We start with a nanobody that, as modelled, lies against a DUF4177 domain-containing protein from Bacteroidota.

Target sequence: MKSTLKTFSIAAGTALMVMAMFSFKPAPEDGDQKRVVYEYKQFSTIESVVPGGLGRSRILTTDDNGQLVEKDLKNFYSMVGINFGNIANNDRAIVDRLNYYSSEGWELMEVSTGSHAQTSDGSSSGGVFISRYLFRRPRH

Starting nanobody: QVQLVESGGGLVQVGGSLRLSCVVSGSISSINVMGWYRQAPGKRREMVADIVKDTLIVYAGSVKGRFTISRDNAKKTSYLQMNNVKPEDTGVYYCFLYSSGLYWGQGTQVTVSS

Here is the predicted structure of the unmutated complex.
């Protein structure tokens, strides 16, 4: 069965829209000069779960200049089936980034995870996982 | 200790149906992938169907539309419903589970006769 799945390069646009949704001014201060102002940071993961190893798995974030930064992840599937080593490598890369963010004072606030099934002929087989990791830390 | 026990294999006529079950025993924290592979004599073990993170289902092209994988989380059981079976579906069917490690069952023979 030949997949009609195209490369998922559109995910970069989705990540940019998510980043724009979190741009807002800090809450006003009213008389309590001890209130904490936070800065926020996010990274997203896209993981291809498509037979034959199609698609492009990656981590997305923005640098200090607001530029999109991508780092490759591994696809869940290869030409011969599911690749458990790739799944483990992706999990390790995510944990390594969490530990790095923690060392920089970032607190993990929320993880949201979704999946989008690929549909062909009215049935689905495979798709992508998309996860978003939101962090904050005191600005000072 | 995690163990997987397949059942439901046997002889089935071409065009018939068979339902395989895989019961998971032991302590499991979370399951990343649960699925079925098969191996015919002289061939490599090949993917049949996977459930990935309990949300996405992946089928081999050769079985899509004929086979259905499902799960009953309360019973810790995976099912493979095989419909409209063909001679090329003959082989040993293995269930597997990927969590903190990779676990395979012993396999159950499916033989499709004409």
């Amino acid at each position: 069965m030949k997949s009609t799945l195209k490369t998922f390069s559109i995910a970069a646009g989705t990540a940019l829209m998510v980043m724009a949704m979190f741009s807002f001014k800090p809450a006003p201060e009213d008389g309590d000069q001890k209130r904490v102002v936070y800065e926020y940071k996010q990274f997203s993961t896209i993981e291809s779960v498509v037979p034959g190893g199609l698609g492009r798995s990656r981590i997305l974030t923005t640098d200090d200049n607001g530029q999109l930064v991508e780092k490759d992840l591994k696809n869940f599937y290869s030409m011969v089936g599911i690749n458990f080593g790739n799944i483990a490598n992706n999990d390790r890369a995510i944990v390594d980034r969490l530990n790095y963010y923690s060392s920089e004072g970032w607190e993990l606030m929320e993880v949201s995870t979704g999946s989008h099934a690929q549909t062909s002929d009215g049935s689905s087989s495979g798709g992508v996982f998309i996860s978003r990791y939101l962090f904050r830390r005191p600005r000072h | 200790q995690v163990q997987l026990v397949e059942s439901g294999g046997g002889l089935v006529q071409v065009g018939g149906s068979l339902r395989l079950s895989c019961v998971v025993s032991g302590s499991i924290s979370s399951i990343n992938v649960m699925g079925w592979y098969r191996q015919a004599p002289g061939k490599r073990r090949e993917m049949v169907a996977d459930i990935v993170k309990d949300t996405l289902i992946v089928y081999a092209g050769s079985v899509k539309g004929r086979f259905t994988i499902s799960r009953d989380n309360a019973k810790k059981t995976s099912y493979l419903q095989m419909n409209n079976v063909k001679p090329e579906d003959t082989g040993v069917y293995y269930c597997f589970l990927y969590s903190s490690g990779l676990y395979w069952g012993q396999g159950t023979q499916v033989t499709v006769s004409s």

Every binding effect described here comes from structure prediction, as do the poses, and none from an experiment. Numbering is sequential along each chain, not an antibody scheme.

The nanobody's CDR2 covers target strands and loops: Leu56 nestles among the target's Val49, Ala117 and Phe129, while Lys53 forms a salt bridge with target Glu47. CDR3 meets a target helix at Phe84 and Ile87, and CDR1 and the framework touch target Ile82.

## Mutant 1

V33I/T55V/Y59E is far inferior by the score, and no reliable pose emerges. In the parent sequence, Val33 rests on target Ile82, Thr55 grazes target Ser115 and Phe129, and Tyr59's backbone hydrogen-bonds to target Ser125. Added bulk or charge may be responsible, but the replacements cannot be separated.

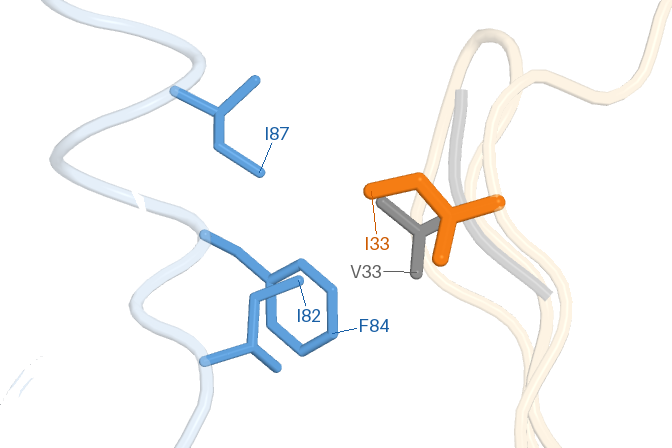
V33I is overlaid on the parent pose near Ile82 and Phe84, with the old side chain gray, the new one orange and target residues blue. Each close-up shows one of several predicted models, with close polar atoms joined by dashes; a bond that most other predictions lack is treated as absent in the text.

## Mutant 2

L56N/I57L is predicted to impair binding severely, leaving the placement uncertain. Polar asparagine probably suits Leu56's largely hydrophobic niche poorly. The binder's Ile57 bonds to target Gly126 backbone to backbone, which leucine could also do.

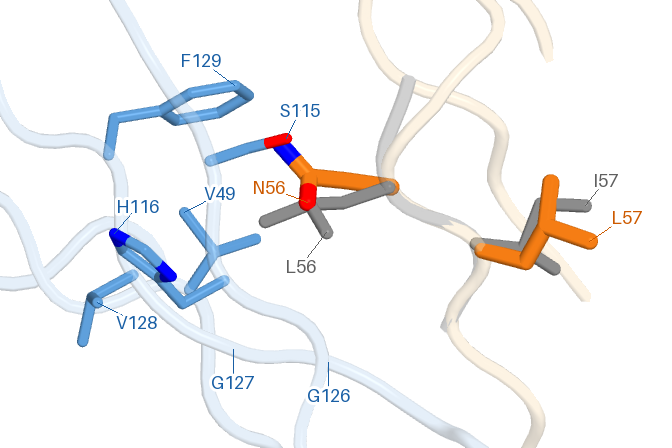
L56N/I57L is overlaid on the parent pose near target Val49, Gly126 and Phe129.

## Mutant 3

With L56S/V58I, the modelled interface deteriorates sharply and the pose becomes doubtful. Serine would leave much of Leu56's space empty, while isoleucine may crowd the spot where Val58 meets target Pro51 and Tyr77.

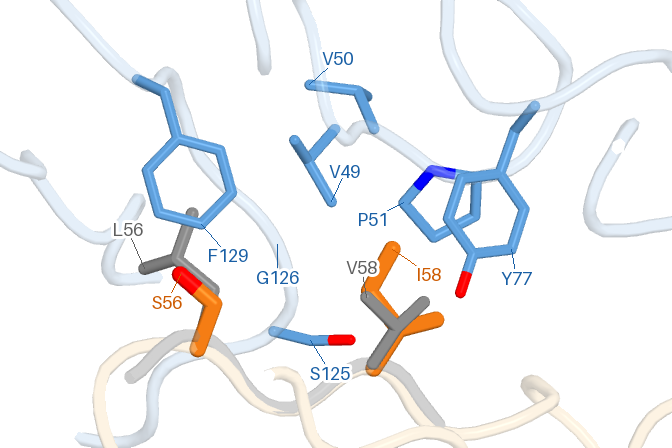
L56S/V58I is overlaid on the parent pose near target Val49, Pro51 and Tyr77.

## Mutant 4

L56V/F96G/Y98R is predicted to bind far more weakly, without a trustworthy pose. It shortens Leu56 and removes both CDR3 rings that lie against target Phe84, plausibly thinning two hydrophobic patches at once.

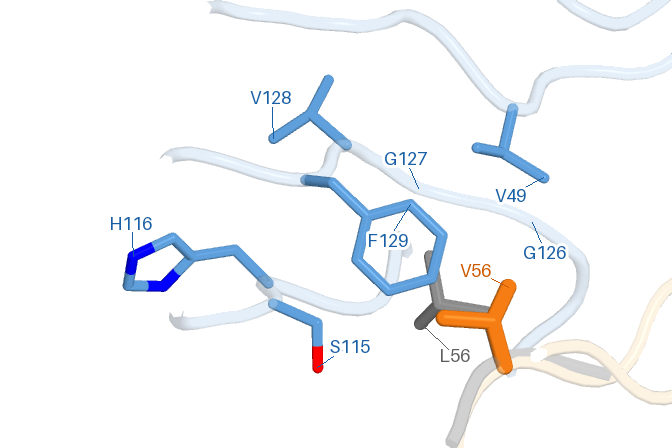
L56V is overlaid on the parent pose near target Val49 and Phe129.

## Mutant 5

N32S/K53A is much inferior by the score, and its position is unresolved. The binder's Asn32 only brushes target Asp91, so I suspect the alanine, which gives up Lys53's salt bridge and its contact with target Phe76 and Phe129.

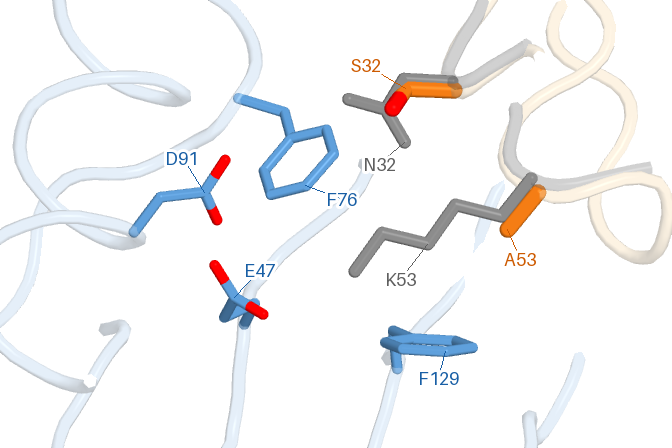
N32S/K53A is shown with target Glu47, Phe76, Asp91 and Phe129.

## Mutant 6

F96W/L102N is predicted to impair binding greatly, with no dependable arrangement. Both original side chains lean on target Phe84. Tryptophan may be too large there, and asparagine too polar.

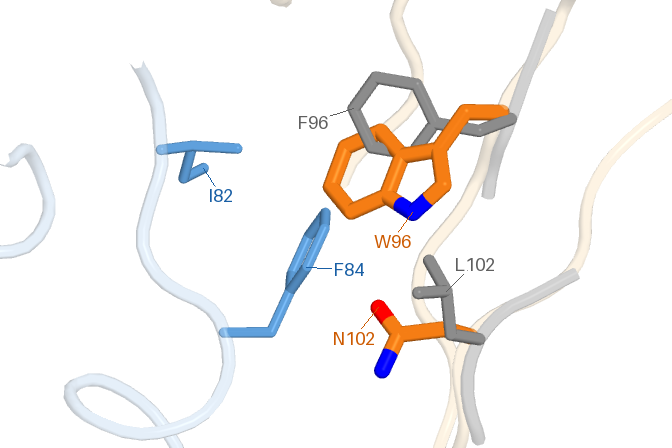
F96W/L102N is overlaid on the parent pose near target Ile82 and Phe84.

## Mutant 7

For K53M/V58F/L102M, the modelled interface deteriorates badly and cannot be placed with confidence. Methionine forfeits Lys53's charge and puts a more flexible chain beside target Phe84. A phenylalanine at binder position 58 could also overfill the space by target Pro51 and Tyr77.

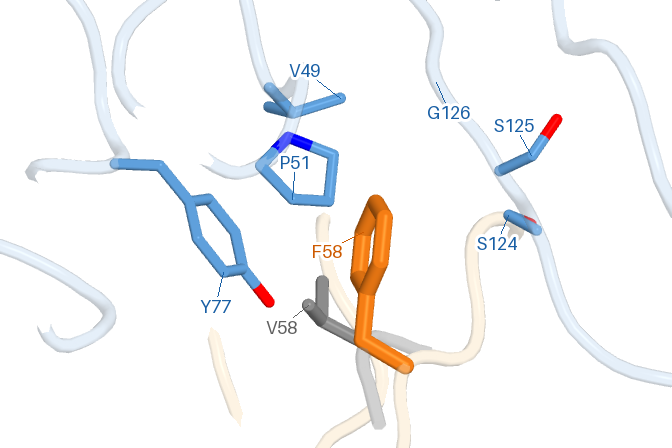
V58F is shown with target Val49, Pro51 and Tyr77.

## Mutant 8

I57Q/V58L is predicted to bind much more weakly, in an uncertain pose. Both original residues are beta-branched and favor an extended backbone, so losing them may loosen the pairing with target Gly126.

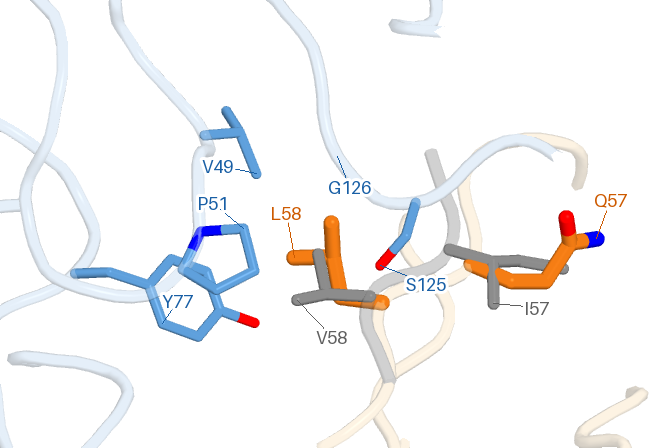
I57Q/V58L is overlaid on the parent pose near target Pro51, Tyr77 and Gly126.

## Mutant 9

V58I/F96I is far inferior by the score and yields no credible pose. The contacts with target Pro51, Tyr77 and Phe84 would still be offered hydrophobic side chains, so shape is the likelier problem.

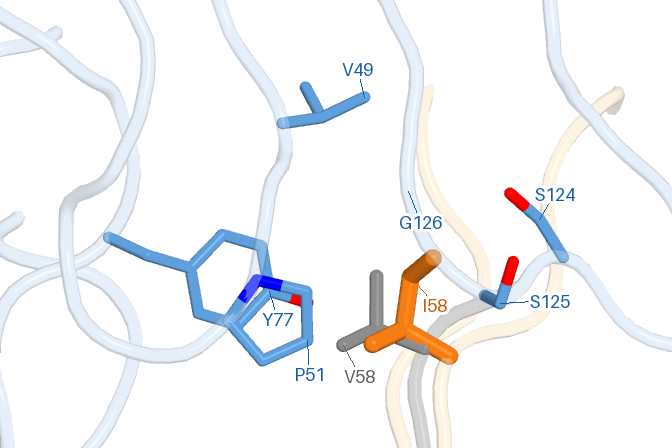
V58I is shown with target Pro51 and Tyr77.

## Mutant 10

With D50W/F96W, the modelled interface deteriorates steeply, leaving the docking in doubt. Tryptophan cannot accept a hydrogen bond from target Tyr77 as the binder's Asp50 can, and two bulky rings may hold the surfaces apart.

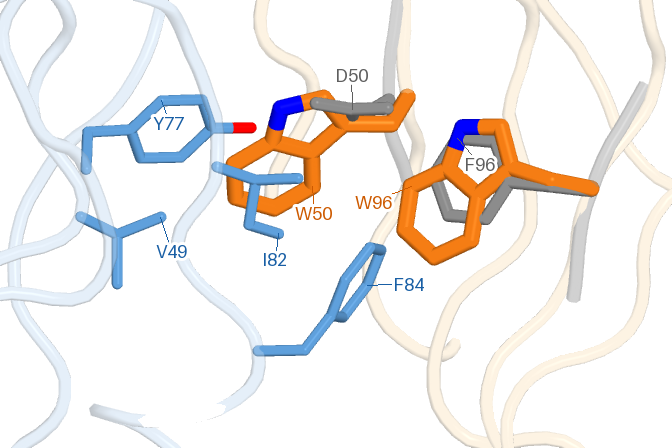
D50W/F96W is overlaid on the parent pose near target Tyr77 and Phe84.

## Mutant 11

T55I/L56R/Y59E is predicted to impair binding heavily, and no clear pose appears. Thr55 contributes little contact and Tyr59 bonds through its backbone. My main suspect is arginine, which brings charge into Leu56's niche by target Val49 and Phe129.

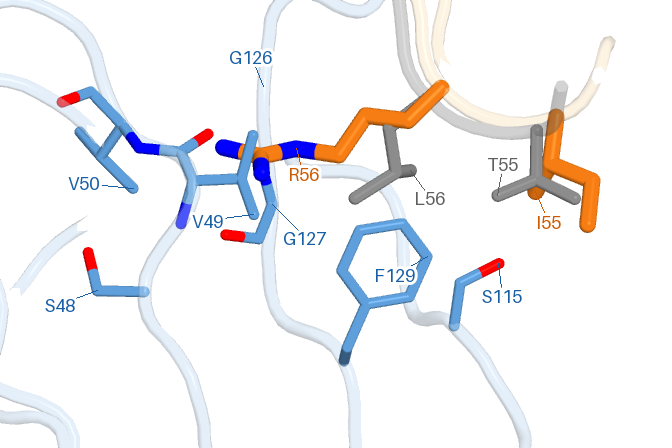
T55I/L56R is overlaid on the parent pose near target Val49, Ser115 and Phe129.

## Mutant 12

V33D/Y59I/F96W is predicted to bind far more weakly, its orientation unsettled. Aspartate puts a charge where Val33 meets target Ile82, probably a costly exchange. Tryptophan may again crowd target Phe84, and isoleucine's role is unclear.

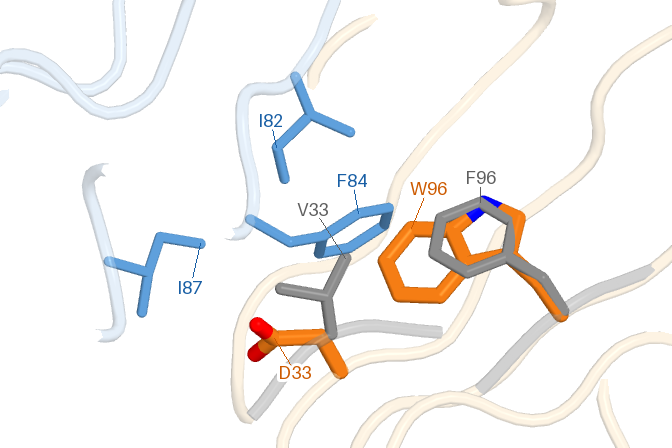
V33D/F96W is overlaid on the parent pose near target Ile82 and Phe84.

## Mutant 13

L56Y/Y98F is greatly inferior by the score, with an unreliable pose. Phenylalanine keeps the ring that Tyr98 lays on target Phe84 and Ile87, though not its hydroxyl. Tyrosine may simply be too big for Leu56's niche.

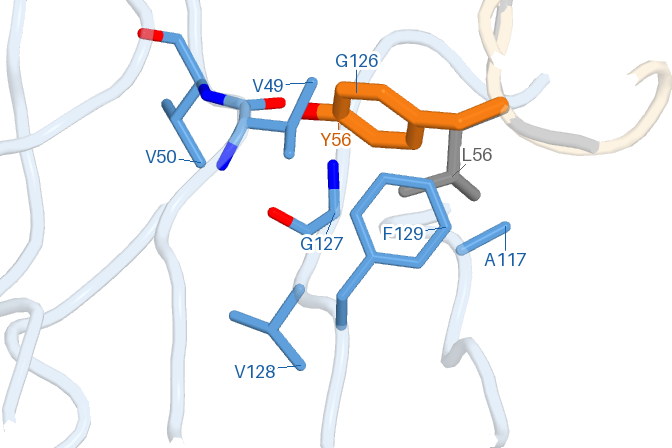
L56Y is overlaid on the parent pose near target Val49, Ala117 and Phe129.

## Mutant 14

K53Y/F96L/L102I is predicted to improve binding and becomes the parent sequence. Tyr53 stays against target Phe129 but loses lysine's contacts with Glu47 and Phe76, so the salt bridge appears dispensable. Leu96 and Ile102 both keep hold of target Phe84.

Elsewhere, the binder's Met47 gains a backbone hydrogen bond with target Val80, Tyr37 shifts its packing from target Ile82 to Gly81, and Leu56 lets go of target Val128. A better overall fit is plausible, but no single replacement can be credited.

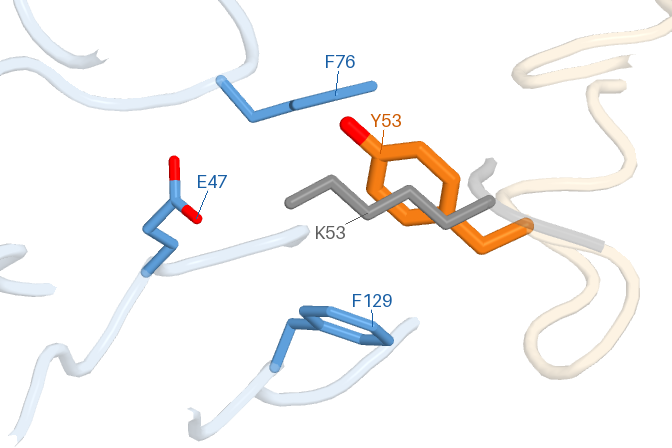
K53Y is shown with target Glu47, Phe76 and Phe129.

## Mutant 15

T55I/I102P is superior by the score to that new parent sequence, and is carried forward. Thr55, by now hydrogen-bonded to target Ser115, gives way to an isoleucine resting on Phe129. Pro102 retains the contact with target Phe84 and may stiffen CDR3. T55I also appeared in mutant 11, which suggests that its companions caused the trouble there.

The binder's Asn32 now meets target Ile87 and hydrogen-bonds to Asp91, and Val33 reaches target Phe76. Tyr37 loses target Gly81 and its hydrogen bond to Ile82, while Met47 leaves target Tyr77.

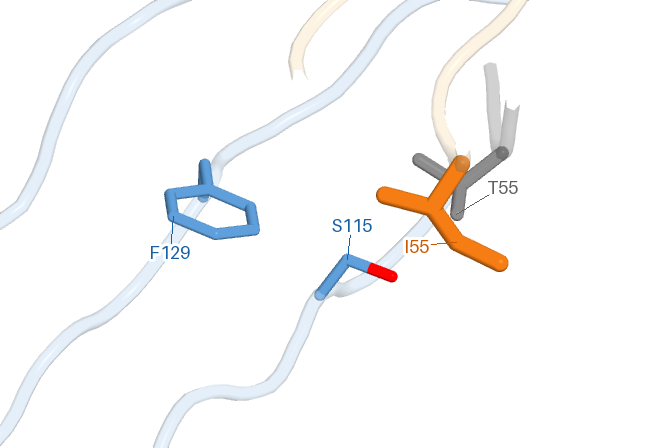
T55I is shown with target Ser115 and Phe129.

## What the target favors

The best design carries K53Y/T55I/F96L/L102P relative to the start. It is far superior by the score, and its interface is predicted with confidence.

Final nanobody: QVQLVESGGGLVQVGGSLRLSCVVSGSISSINVMGWYRQAPGKRREMVADIVYDILIVYAGSVKGRFTISRDNAKKTSYLQMNNVKPEDTGVYYCLLYSSGPYWGQGTQVTVSS

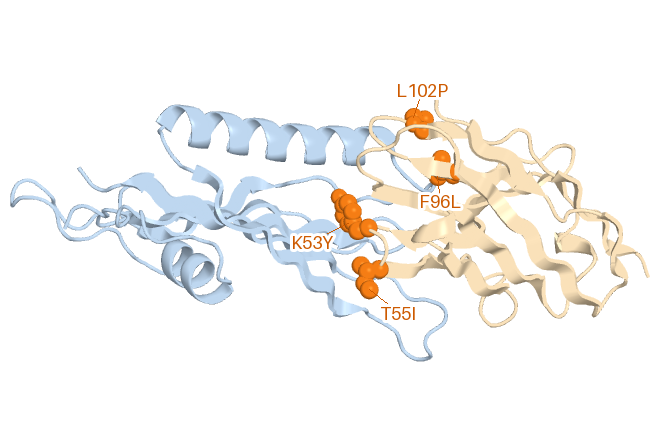
The final complex has the target in pale blue, the binder in pale orange and the changed side chains as orange spheres.

The predictions favor hydrophobic cover over two regions of the target. Around Val49, Phe76 and Phe129, the binder uses Val52, Tyr53, Ile55 and Leu56, with Tyr53 also hydrogen-bonding to target Glu47 in the final model. Around target Phe84, it uses moderately sized Leu96 and Pro102 alongside aromatic Tyr98 and Trp104.

They also favor keeping Val58 against target Pro51 and Tyr77, and a small nonpolar residue at position 33 against target Ile82. The polar links to preserve join binder Asp50 to target Tyr77, Asn32 to Asp91, and the backbones of Ile57 and Gly126.

The models argue against replacing Leu56, enlarging Val58, placing tryptophan at 96 or burying charge in the hydrophobic patches. Every mutant combines replacements, so these preferences for individual positions remain inferences.